Engineer: The target is a BolA family transcriptional regulator from Pseudomonadota.

Target sequence: METSETSETSMVTPEDIKSWITEKLPCDYIELDGDGQHFQAVIVSPAFAGKNTIQQHRLVYDALGTRMHAQIHALSMKTYTPEDWAAR

Starting minibinder sequence: SMTIKEFLQKVAQRMLEVLEENPNAKRPYHELREVVMDFYEETDSPRHKEVLQQVYAGIIELQEAEPDLSMEEAYREVLKILDRVLAENQ

Structure prediction before any mutation:
């Protein structure tokens, strides 16, 4: 169905979110999990260096852009620099 | 200069305005965190920035514990977070 509604595939997947973030944010490591409604991310990026959690999260939300408002119901995230990730 | 109490009252007032503008928000925690991020970027006070980081952390914990609250319910819980952070910074 090129316009058929029999294949409703508009549900956001973890892979969608992962792709959207990595298109704009350099990531040394990224893991997305979720059930279509609530998503959890671990994001490791050198772009986070020198930034606190609020600033790091702003970078992720900026990378997602309108998708955060339109397509993602709930996203929790843990953000790390590569150095902090290695030292965990 | 603005006290921490006066500052957090301004944060709470902005959150109320966001609730009134969008009472059926589909992403309540995103809306409320965005208020915190906006205030963080606007203030020049290191003390206010530190307090906002504590508020932000509280909202993260709240979302993890109660991810499906309505906008009004989330707002009311965040007010409790603001009160707790104020008490811890007096």
């Amino acid at each position: 169905m090129e316009t058929s509604e029999t294949s409703e595939t508009s549900m956001v997947t973890p892979e969608d979110i992962k792709s959207w973030i990595t298109e704009k944010l350099p990531c040394d490591y990224i893991e997305l999990d979720g059930d279509g409604q609530h998503f959890q991310a671990v994001i490791v990026s050198p772009a986070f260096a020198g930034k606190n959690t609020i600033q790091q999260h702003r970078l992720v939300y900026d990378a997602l852009g309108t998708r955060m408002h339109a397509q993602i119901h709930a996203l929790s995230m843990k953000t790390y620099t590569p150095e902090d990730w290695a030292a965990r | 200069s603005m006290t921490i109490k006066e500052f957090l009252q301004k944060v709470a007032q902005r959150m109320l305005e966001v609730l009134e503008e969008n009472p059926n928000a589909k992403r309540p925690y995103h809306e409320l965190r965005e208020v915190v991020m906006d205030f963080y970027e606007e203030t020049d006070s290191p003390r206010h920035k530190e307090v906002l980081q504590q508020v932000y952390a509280g909202i993260i914990e709240l979302q993890e514990a109660e991810p499906d609250l309505s906008m009004e319910e989330a707002y009311r819980e965040v007010l409790k977070i603001l009160d707790r952070v104020l008490a811890e910074n007096q």

Analyst: Every structure and binding outcome here comes from computational prediction, and none is measured.

Engineer: The first candidate pairs Arg33→Ile with Met37→Glu in the binder's second helix. Arg33 hydrogen-bonds to target Tyr61, and Met37 lies against target Ile54, Arg58 and Tyr61. How does it fare?

Analyst: It comes out far behind the starting design in the prediction, with no reliable placement on the target. Losing a hydrogen bond and putting a charge on a largely nonpolar patch could both hurt, but their effects cannot be separated.

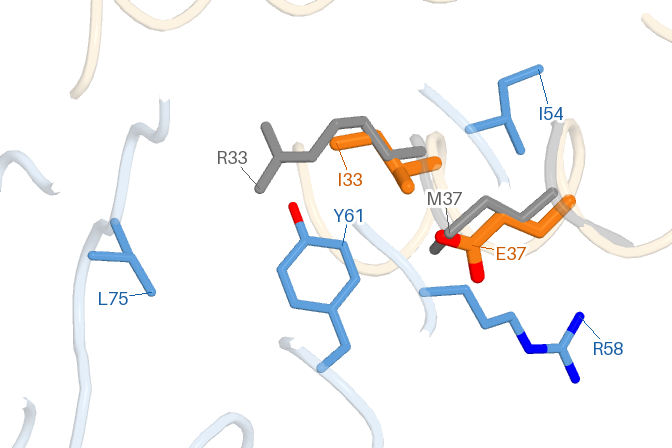
Arg33→Ile and Met37→Glu near target Ile54, Arg58, Tyr61 and Leu75, with old side chains gray, new ones orange and target residues blue. In every panel, a dashed line is a polar contact in that particular model; a bond that most other predictions lack is treated as absent in the text.

Engineer: Binder Glu34, in the same helix, forms a salt bridge with target Arg58. What about Glu34→Lys?

Analyst: That is predicted to bind more weakly. The lysine finds no lasting partner, and binder Arg27 loses its packing against target Ile72. A positive charge probably suits the neighborhood of Arg58 poorly.

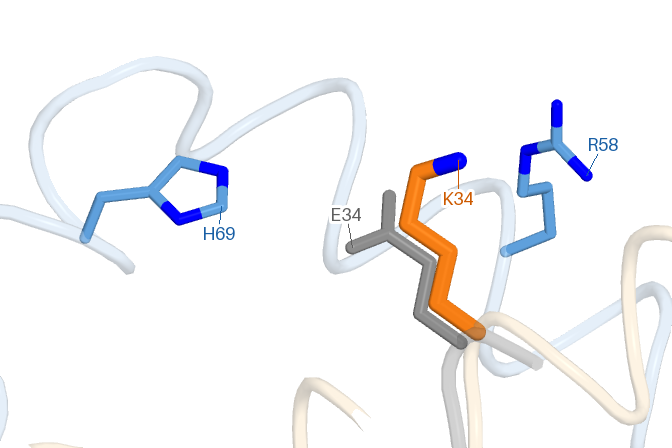
Glu34→Lys with target Arg58 and His69.

Engineer: In the binder's third helix, Tyr56 rests on target Thr53, Ile54 and His57 and hydrogen-bonds to His57, while Gln63 grazes target Ala74 and Leu75. What do Tyr56→His and Gln63→Lys do together?

Analyst: The pair is predicted to be severely damaging, and the complex has no trustworthy arrangement. A smaller, more polar ring may cover that surface less well, though the lysine could also be responsible.

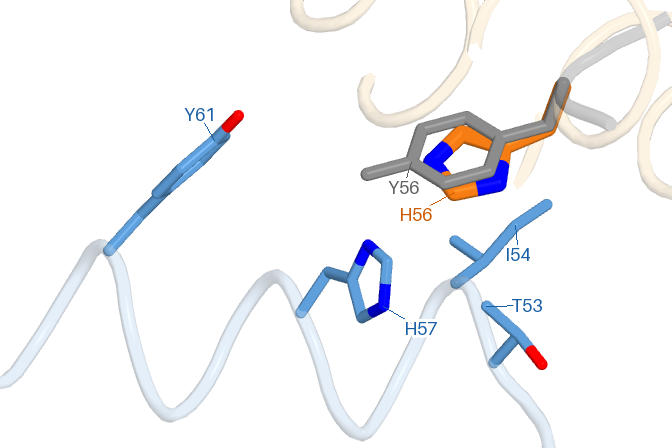
Tyr56→His with target Thr53, Ile54, His57 and Tyr61.

Engineer: Binder Gln53, also in the third helix, touches and hydrogen-bonds to target Asn52. How does Gln53→Phe compare?

Analyst: Predicted binding is much weaker. The ring reaches target Asn52, Thr53 and Ile54, but the hydrogen bond is gone and binder Tyr56 loses contact with Thr53. The extra bulk seems a poor trade for a polar partner to Asn52.

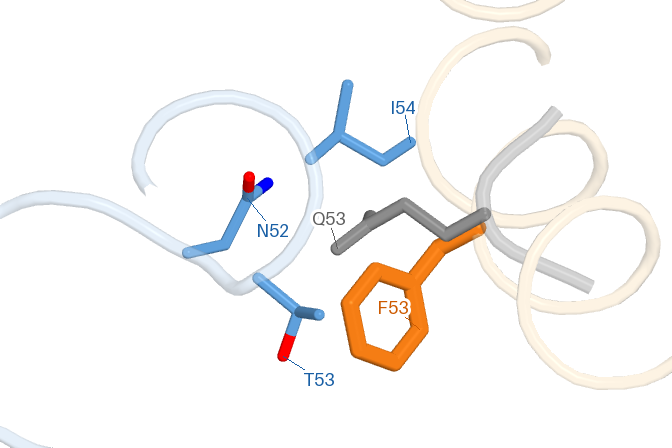
Gln53→Phe with target Asn52, Thr53 and Ile54.

Engineer: Next come Glu34→Ser and Leu52→Trp. Binder Glu34 has that salt bridge to Arg58, and Leu52, in the third helix, only brushes target Ile54.

Analyst: This candidate falls far behind in the prediction and yields no dependable binding geometry. Serine cannot supply the charge, and tryptophan may be hard to accommodate, but neither is tested alone.

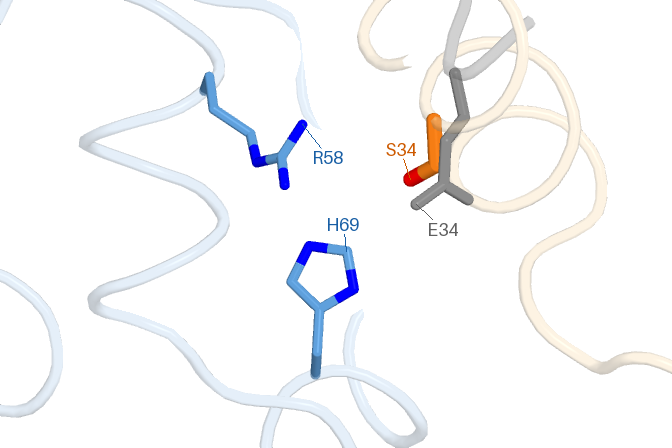
Glu34→Ser with target Arg58 and His69.

Engineer: What about Glu31→His? That second-helix glutamate has no consistent contact with the target.

Analyst: It is predicted to be tolerated, with no real change. Histidine also stays unengaged, which probably explains the indifference, although binder Met37 gains contact with target His57. The starting design remains the incumbent.

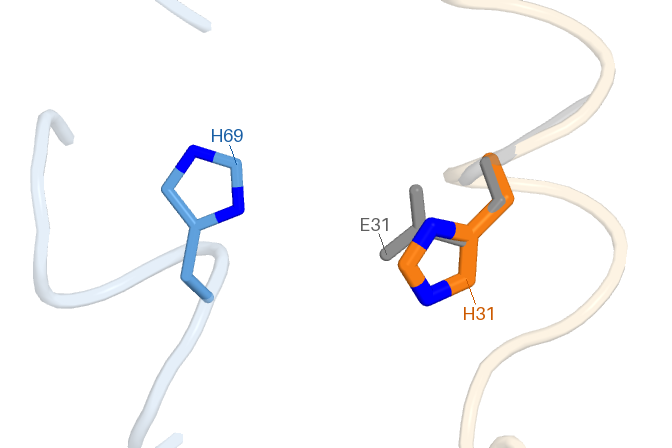
Glu31→His with target His69.

Engineer: And Leu52→Phe alone, where the binder's leucine just skims target Ile54?

Analyst: The prediction puts it well behind the incumbent. Phenylalanine makes the same marginal contact, while binder His30 loses its packing against target Met68. The local contacts do not explain so large a drop.

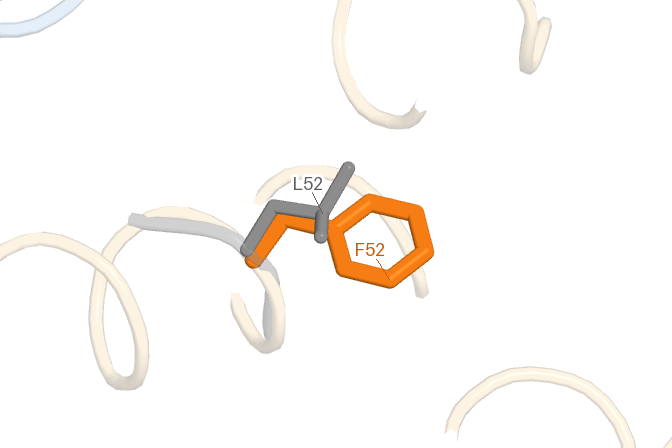
Leu52→Phe, with no target residue near enough to be drawn.

Engineer: Binder Val36, in the second helix, also only grazes Ile54. What happens with Val36→Arg?

Analyst: Binding is predicted to be far weaker, and the binder's position becomes uncertain. A long, charged side chain in place of a compact nonpolar one may disturb the binder's own packing or crowd the interface.

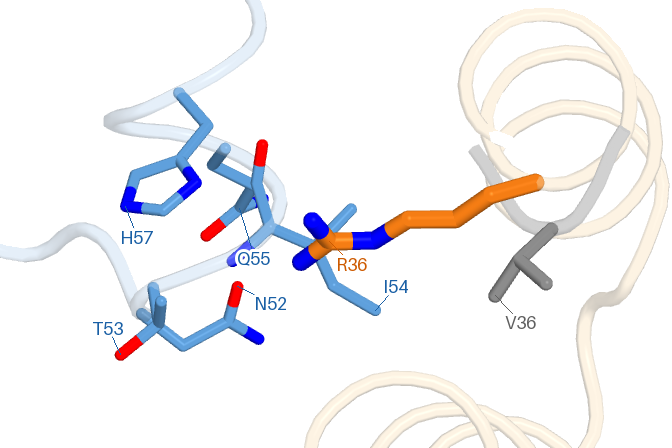
Val36→Arg laid onto the earlier design's pose, with target Asn52, Thr53, Ile54, Gln55 and His57.

Engineer: Now take Glu34→Thr with Asp68→Thr. Binder Glu34 pairs with Arg58, and Asp68, in a binder loop, hydrogen-bonds to target His38.

Analyst: Together they come out behind in the prediction. Thr34 hardly reaches Arg58, Thr68 has no stable partner, and binder Lys26 loses its backbone hydrogen bond to target His73. Removing either acid could account for the decline.

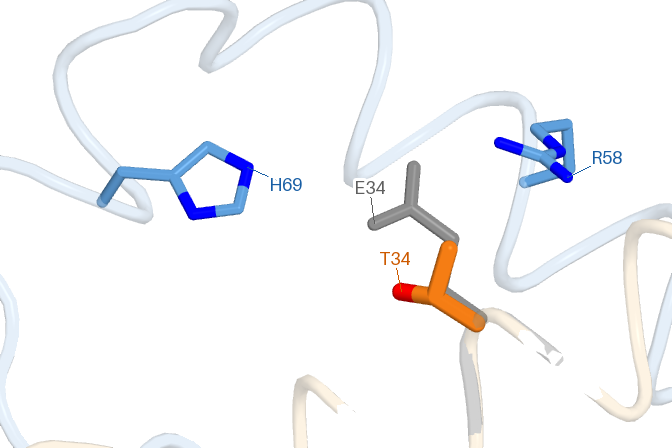
Glu34→Thr with target Arg58 and His69.

Engineer: That Lys26 sits in another binder loop, bonded to His73 through backbone. What if Lys26→Gln accompanies Val36→Gln, at the valine bordering Ile54?

Analyst: The combination is predicted to be very damaging, leaving no credible docked arrangement. Val36 has now given way to a longer polar residue twice with poor results, so I suspect it, but Gln26 may contribute.

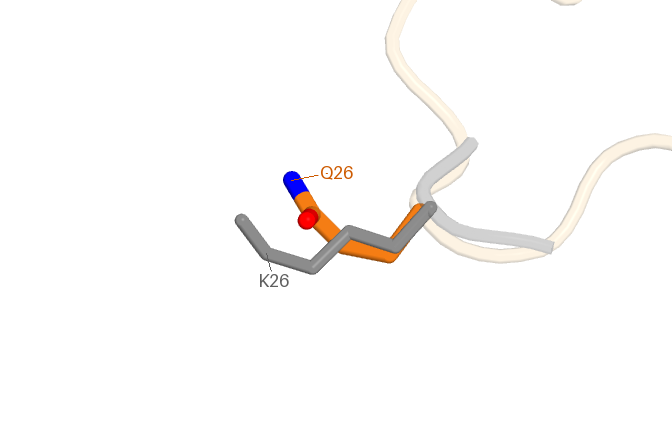
Lys26→Gln, with no target residue close enough to appear.

Engineer: How does Asp68→Leu do alone, replacing the binder's hydrogen-bond partner for His38?

Analyst: It is predicted to bind more weakly. Leucine makes only glancing contact with His38. Elsewhere, binder Lys26 loses its bond to His73, Arg27 its packing with Ile72, and His30 its packing with Tyr61. The aspartate's hydrogen bond may help hold the whole binder in register.

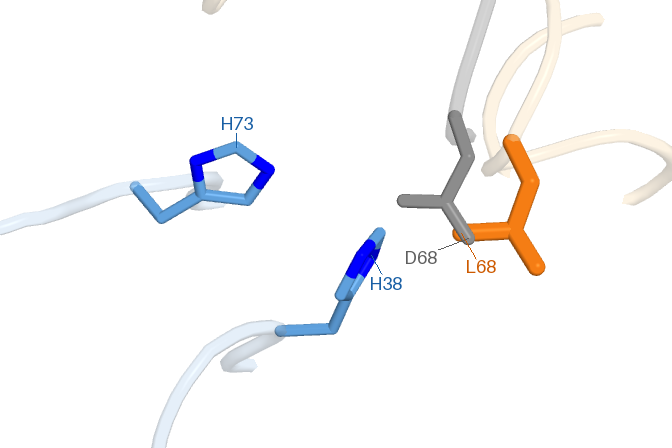
Asp68→Leu with target His38 and His73.

Engineer: Consider Ile60→Glu with Gln63→Asn, both in the binder's third helix. Ile60 lightly touches target Thr53 and His57, and Gln63 does the same with Ala74 and Leu75.

Analyst: This candidate comes out far ahead in the prediction and becomes the incumbent, so both replacements carry forward. Glu60 settles against His57, and Asn63 hydrogen-bonds to the backbone of Leu75, in a target strand. Binder Arg33 also gains packing with Tyr61, Glu64 a salt bridge with target Lys78, and Asp68 a hydrogen bond to His73. The pair plausibly seats the helix better, though neither replacement can take the credit alone.

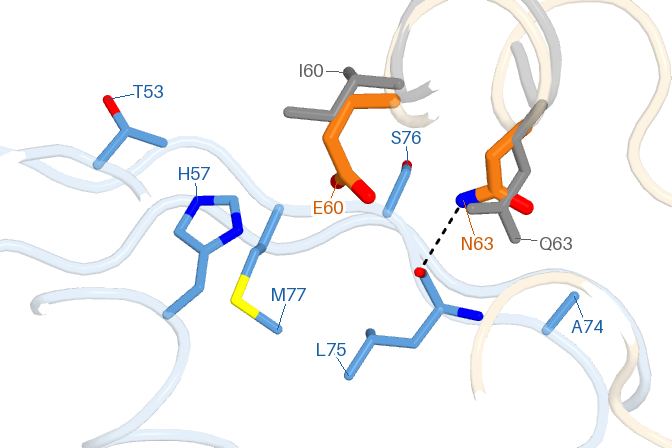
Ile60→Glu and Gln63→Asn with target Thr53, His57, Ala74, Leu75, Ser76 and Met77.

Engineer: With binder Glu60 now against His57, what does Glu60→Met do?

Analyst: It is predicted to bind much more weakly than the new incumbent. Methionine contacts both Thr53 and His57, binder His30 reaches Leu75, and Glu31 bonds to His69, but the salt bridge from Glu64 to Lys78 disappears. Added contacts do not guarantee a better design, and this site appears to prefer the acid to a nonpolar chain.

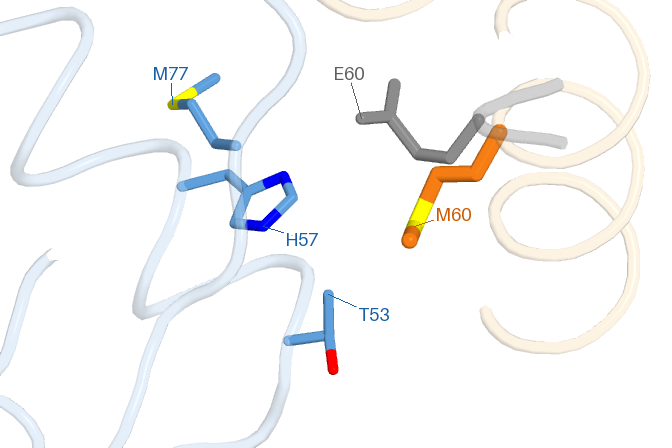
Glu60→Met with target Thr53, His57 and Met77.

Engineer: What about Met37→Arg, at the binder methionine that covers Ile54, Arg58 and Tyr61?

Analyst: The predicted damage is large, and no convincing complex emerges. Arginine would put a positive charge beside target Arg58 and on the nonpolar surfaces of Ile54 and Tyr61. With the earlier glutamate candidate, this suggests the position needs an uncharged, hydrophobic side chain.

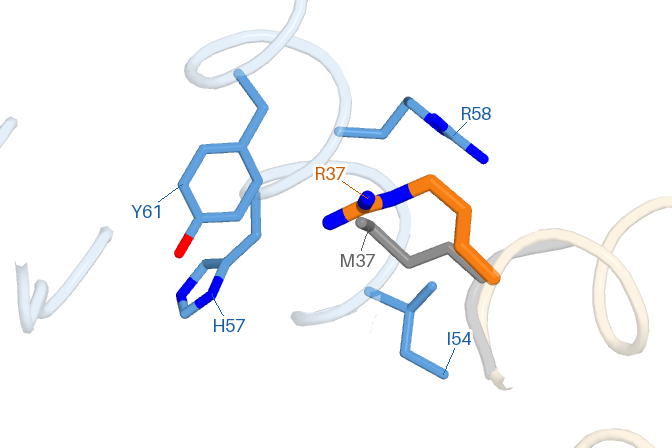
Met37→Arg laid onto the earlier design's pose, with target Ile54, His57, Arg58 and Tyr61.

Engineer: Binder Tyr40, in the second helix, hydrogen-bonds to target Asn52 and leans on Ile54 and Gln55. How does Tyr40→Ser fare?

Analyst: It is predicted to bind more tightly, and Ser40 joins the incumbent. Serine keeps only the Ile54 contact, while binder Gln53 gains packing against that same residue. Removing the large ring may let its neighbors fit more closely around Ile54.

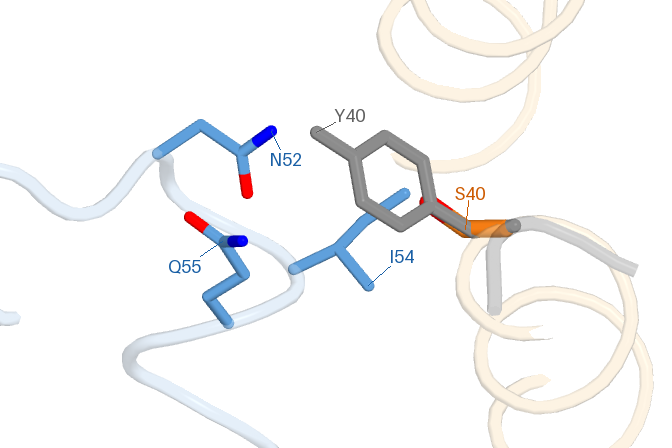
Tyr40→Ser with target Asn52, Ile54 and Gln55.

Engineer: Back in the binder loop, Lys26 has its backbone hydrogen bond to His73. What about Lys26→Pro?

Analyst: The prediction has it level with the incumbent, so lysine stays. Proline makes just a faint contact with His73, suggesting that neither the lysine side chain nor that bond is essential here.

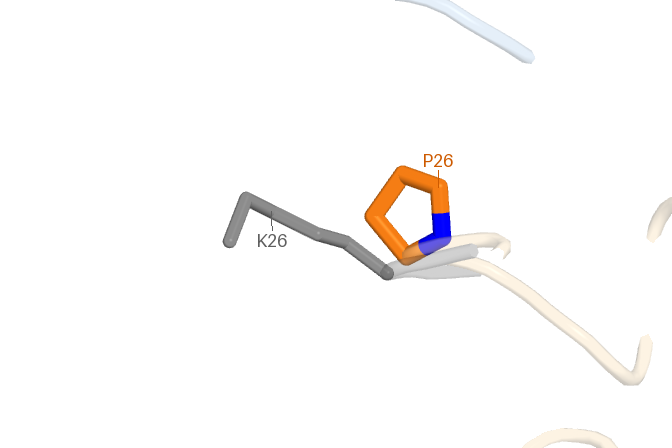
Lys26→Pro, with no target residue within drawing range.

Engineer: Its neighbor Arg27 lies along target His69, Ala70 and His73 and hydrogen-bonds to the backbone of Ala70 and Ile72. What does Arg27→Asn give?

Analyst: That replacement is predicted to be advantageous and is carried forward. Asn27 hydrogen-bonds to the backbone of target Met68, Ile72 and His73, and rests against His73. Binder His30 gives up hydrogen bonds involving Tyr61, Met68 and Ile72 but gains packing with Tyr61 and His69. A short amide can both donate and accept hydrogen bonds, which probably suits this exposed backbone.

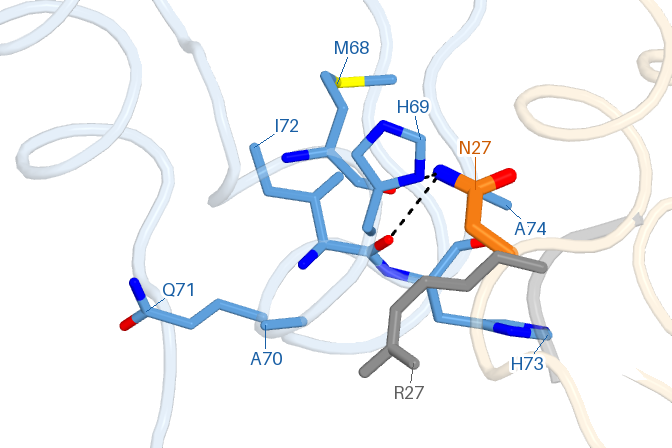
Arg27→Asn with target Met68, His69, Ala70, Ile72 and His73.

Engineer: How does Leu52→Phe compare on this incumbent, where the binder's leucine still only brushes Ile54?

Analyst: Here it is predicted to be tolerated, without an advantage, so leucine stays. The ring remains at the fringe of Ile54. Binder Met37 gains contact with His57 and Tyr56 a hydrogen bond to Tyr61, while Asn27 loses its bond to His73. The same replacement was very costly in the starting design, so its effect seems to depend on the surrounding sequence, though the contacts do not show how.

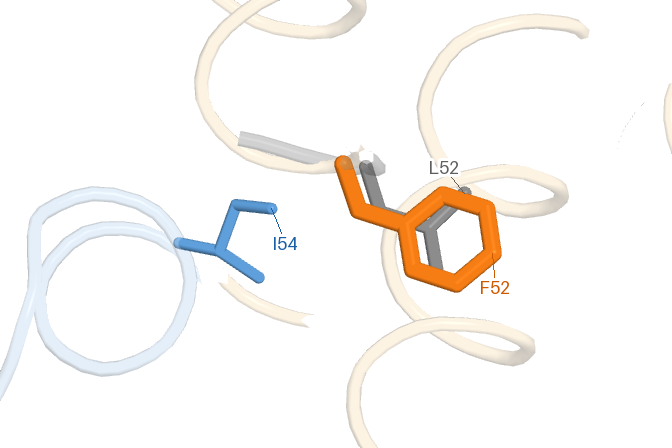
Leu52→Phe with target Ile54.

Engineer: And Tyr56→Phe? The binder's tyrosine covers Thr53, Ile54 and His57 and hydrogen-bonds to His57.

Analyst: Predicted binding is essentially unchanged, and tyrosine is kept. Phenylalanine preserves the packing without the hydrogen bond, so the ring seems to matter more than the hydroxyl.

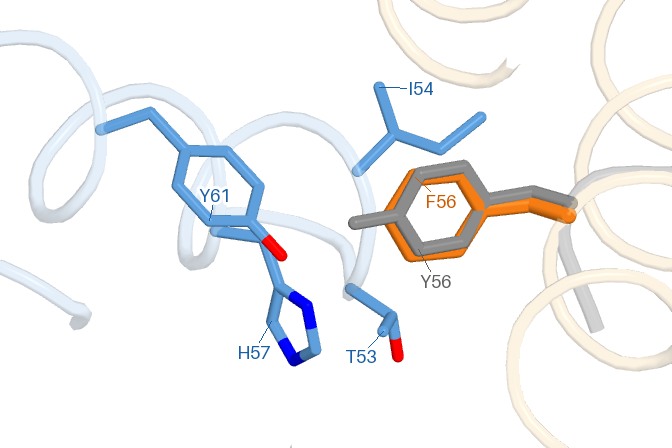
Tyr56→Phe with target Thr53, Ile54, His57 and Tyr61.

Engineer: Which design is best overall?

Analyst: The one carrying Arg27→Asn, Tyr40→Ser, Ile60→Glu and Gln63→Asn. It comes out far ahead of the start in the prediction, with a confidently modelled interface.

Final minibinder sequence: SMTIKEFLQKVAQRMLEVLEENPNAKNPYHELREVVMDFSEETDSPRHKEVLQQVYAGIEELNEAEPDLSMEEAYREVLKILDRVLAENQ

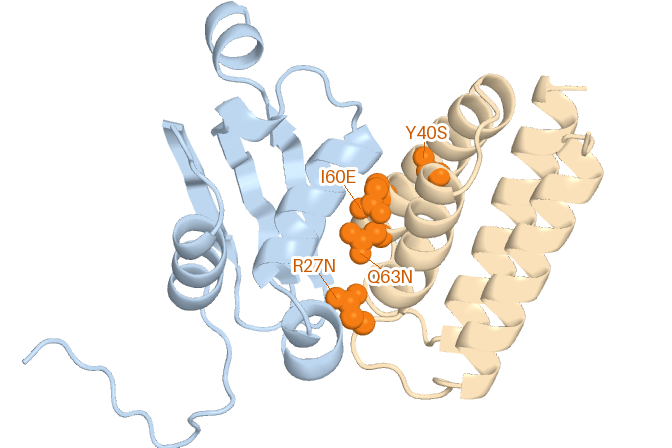
The whole final complex, with the target pale blue, the binder pale orange and the side chains that differ from the start shown as orange spheres.

Engineer: So what does this target want from a binder?

Analyst: The predictions favor nonpolar cover for the target helix bearing Ile54, His57, Arg58 and Tyr61. Binder Met37 and a tyrosine or phenylalanine at 56 supply it, with His30 and Arg33 also engaging Tyr61. Beside that patch, they favor a small serine at binder position 40 and a glutamine at 53 to bond with target Asn52.

Around this center, they favor short polar side chains that meet the target's backbone: Asn27 at Met68, Ile72 and His73, and Asn63 at Leu75, the latter supported only in combination with Glu60. Acids are favored at binder position 60 against His57, at 68 beside His38 and His73, and at 34. In the final model, binder Glu34 bonds to His69 while Asp38 forms the salt bridge with Arg58.

The predictions argue against a charge at binder position 37, lysine at 34, long polar side chains at 36, and nonpolar substitutes for Gln53, Glu60 or Asp68. Positions 26 and 31 look more forgiving, while extra bulk at 52 brings no predicted gain and can be costly.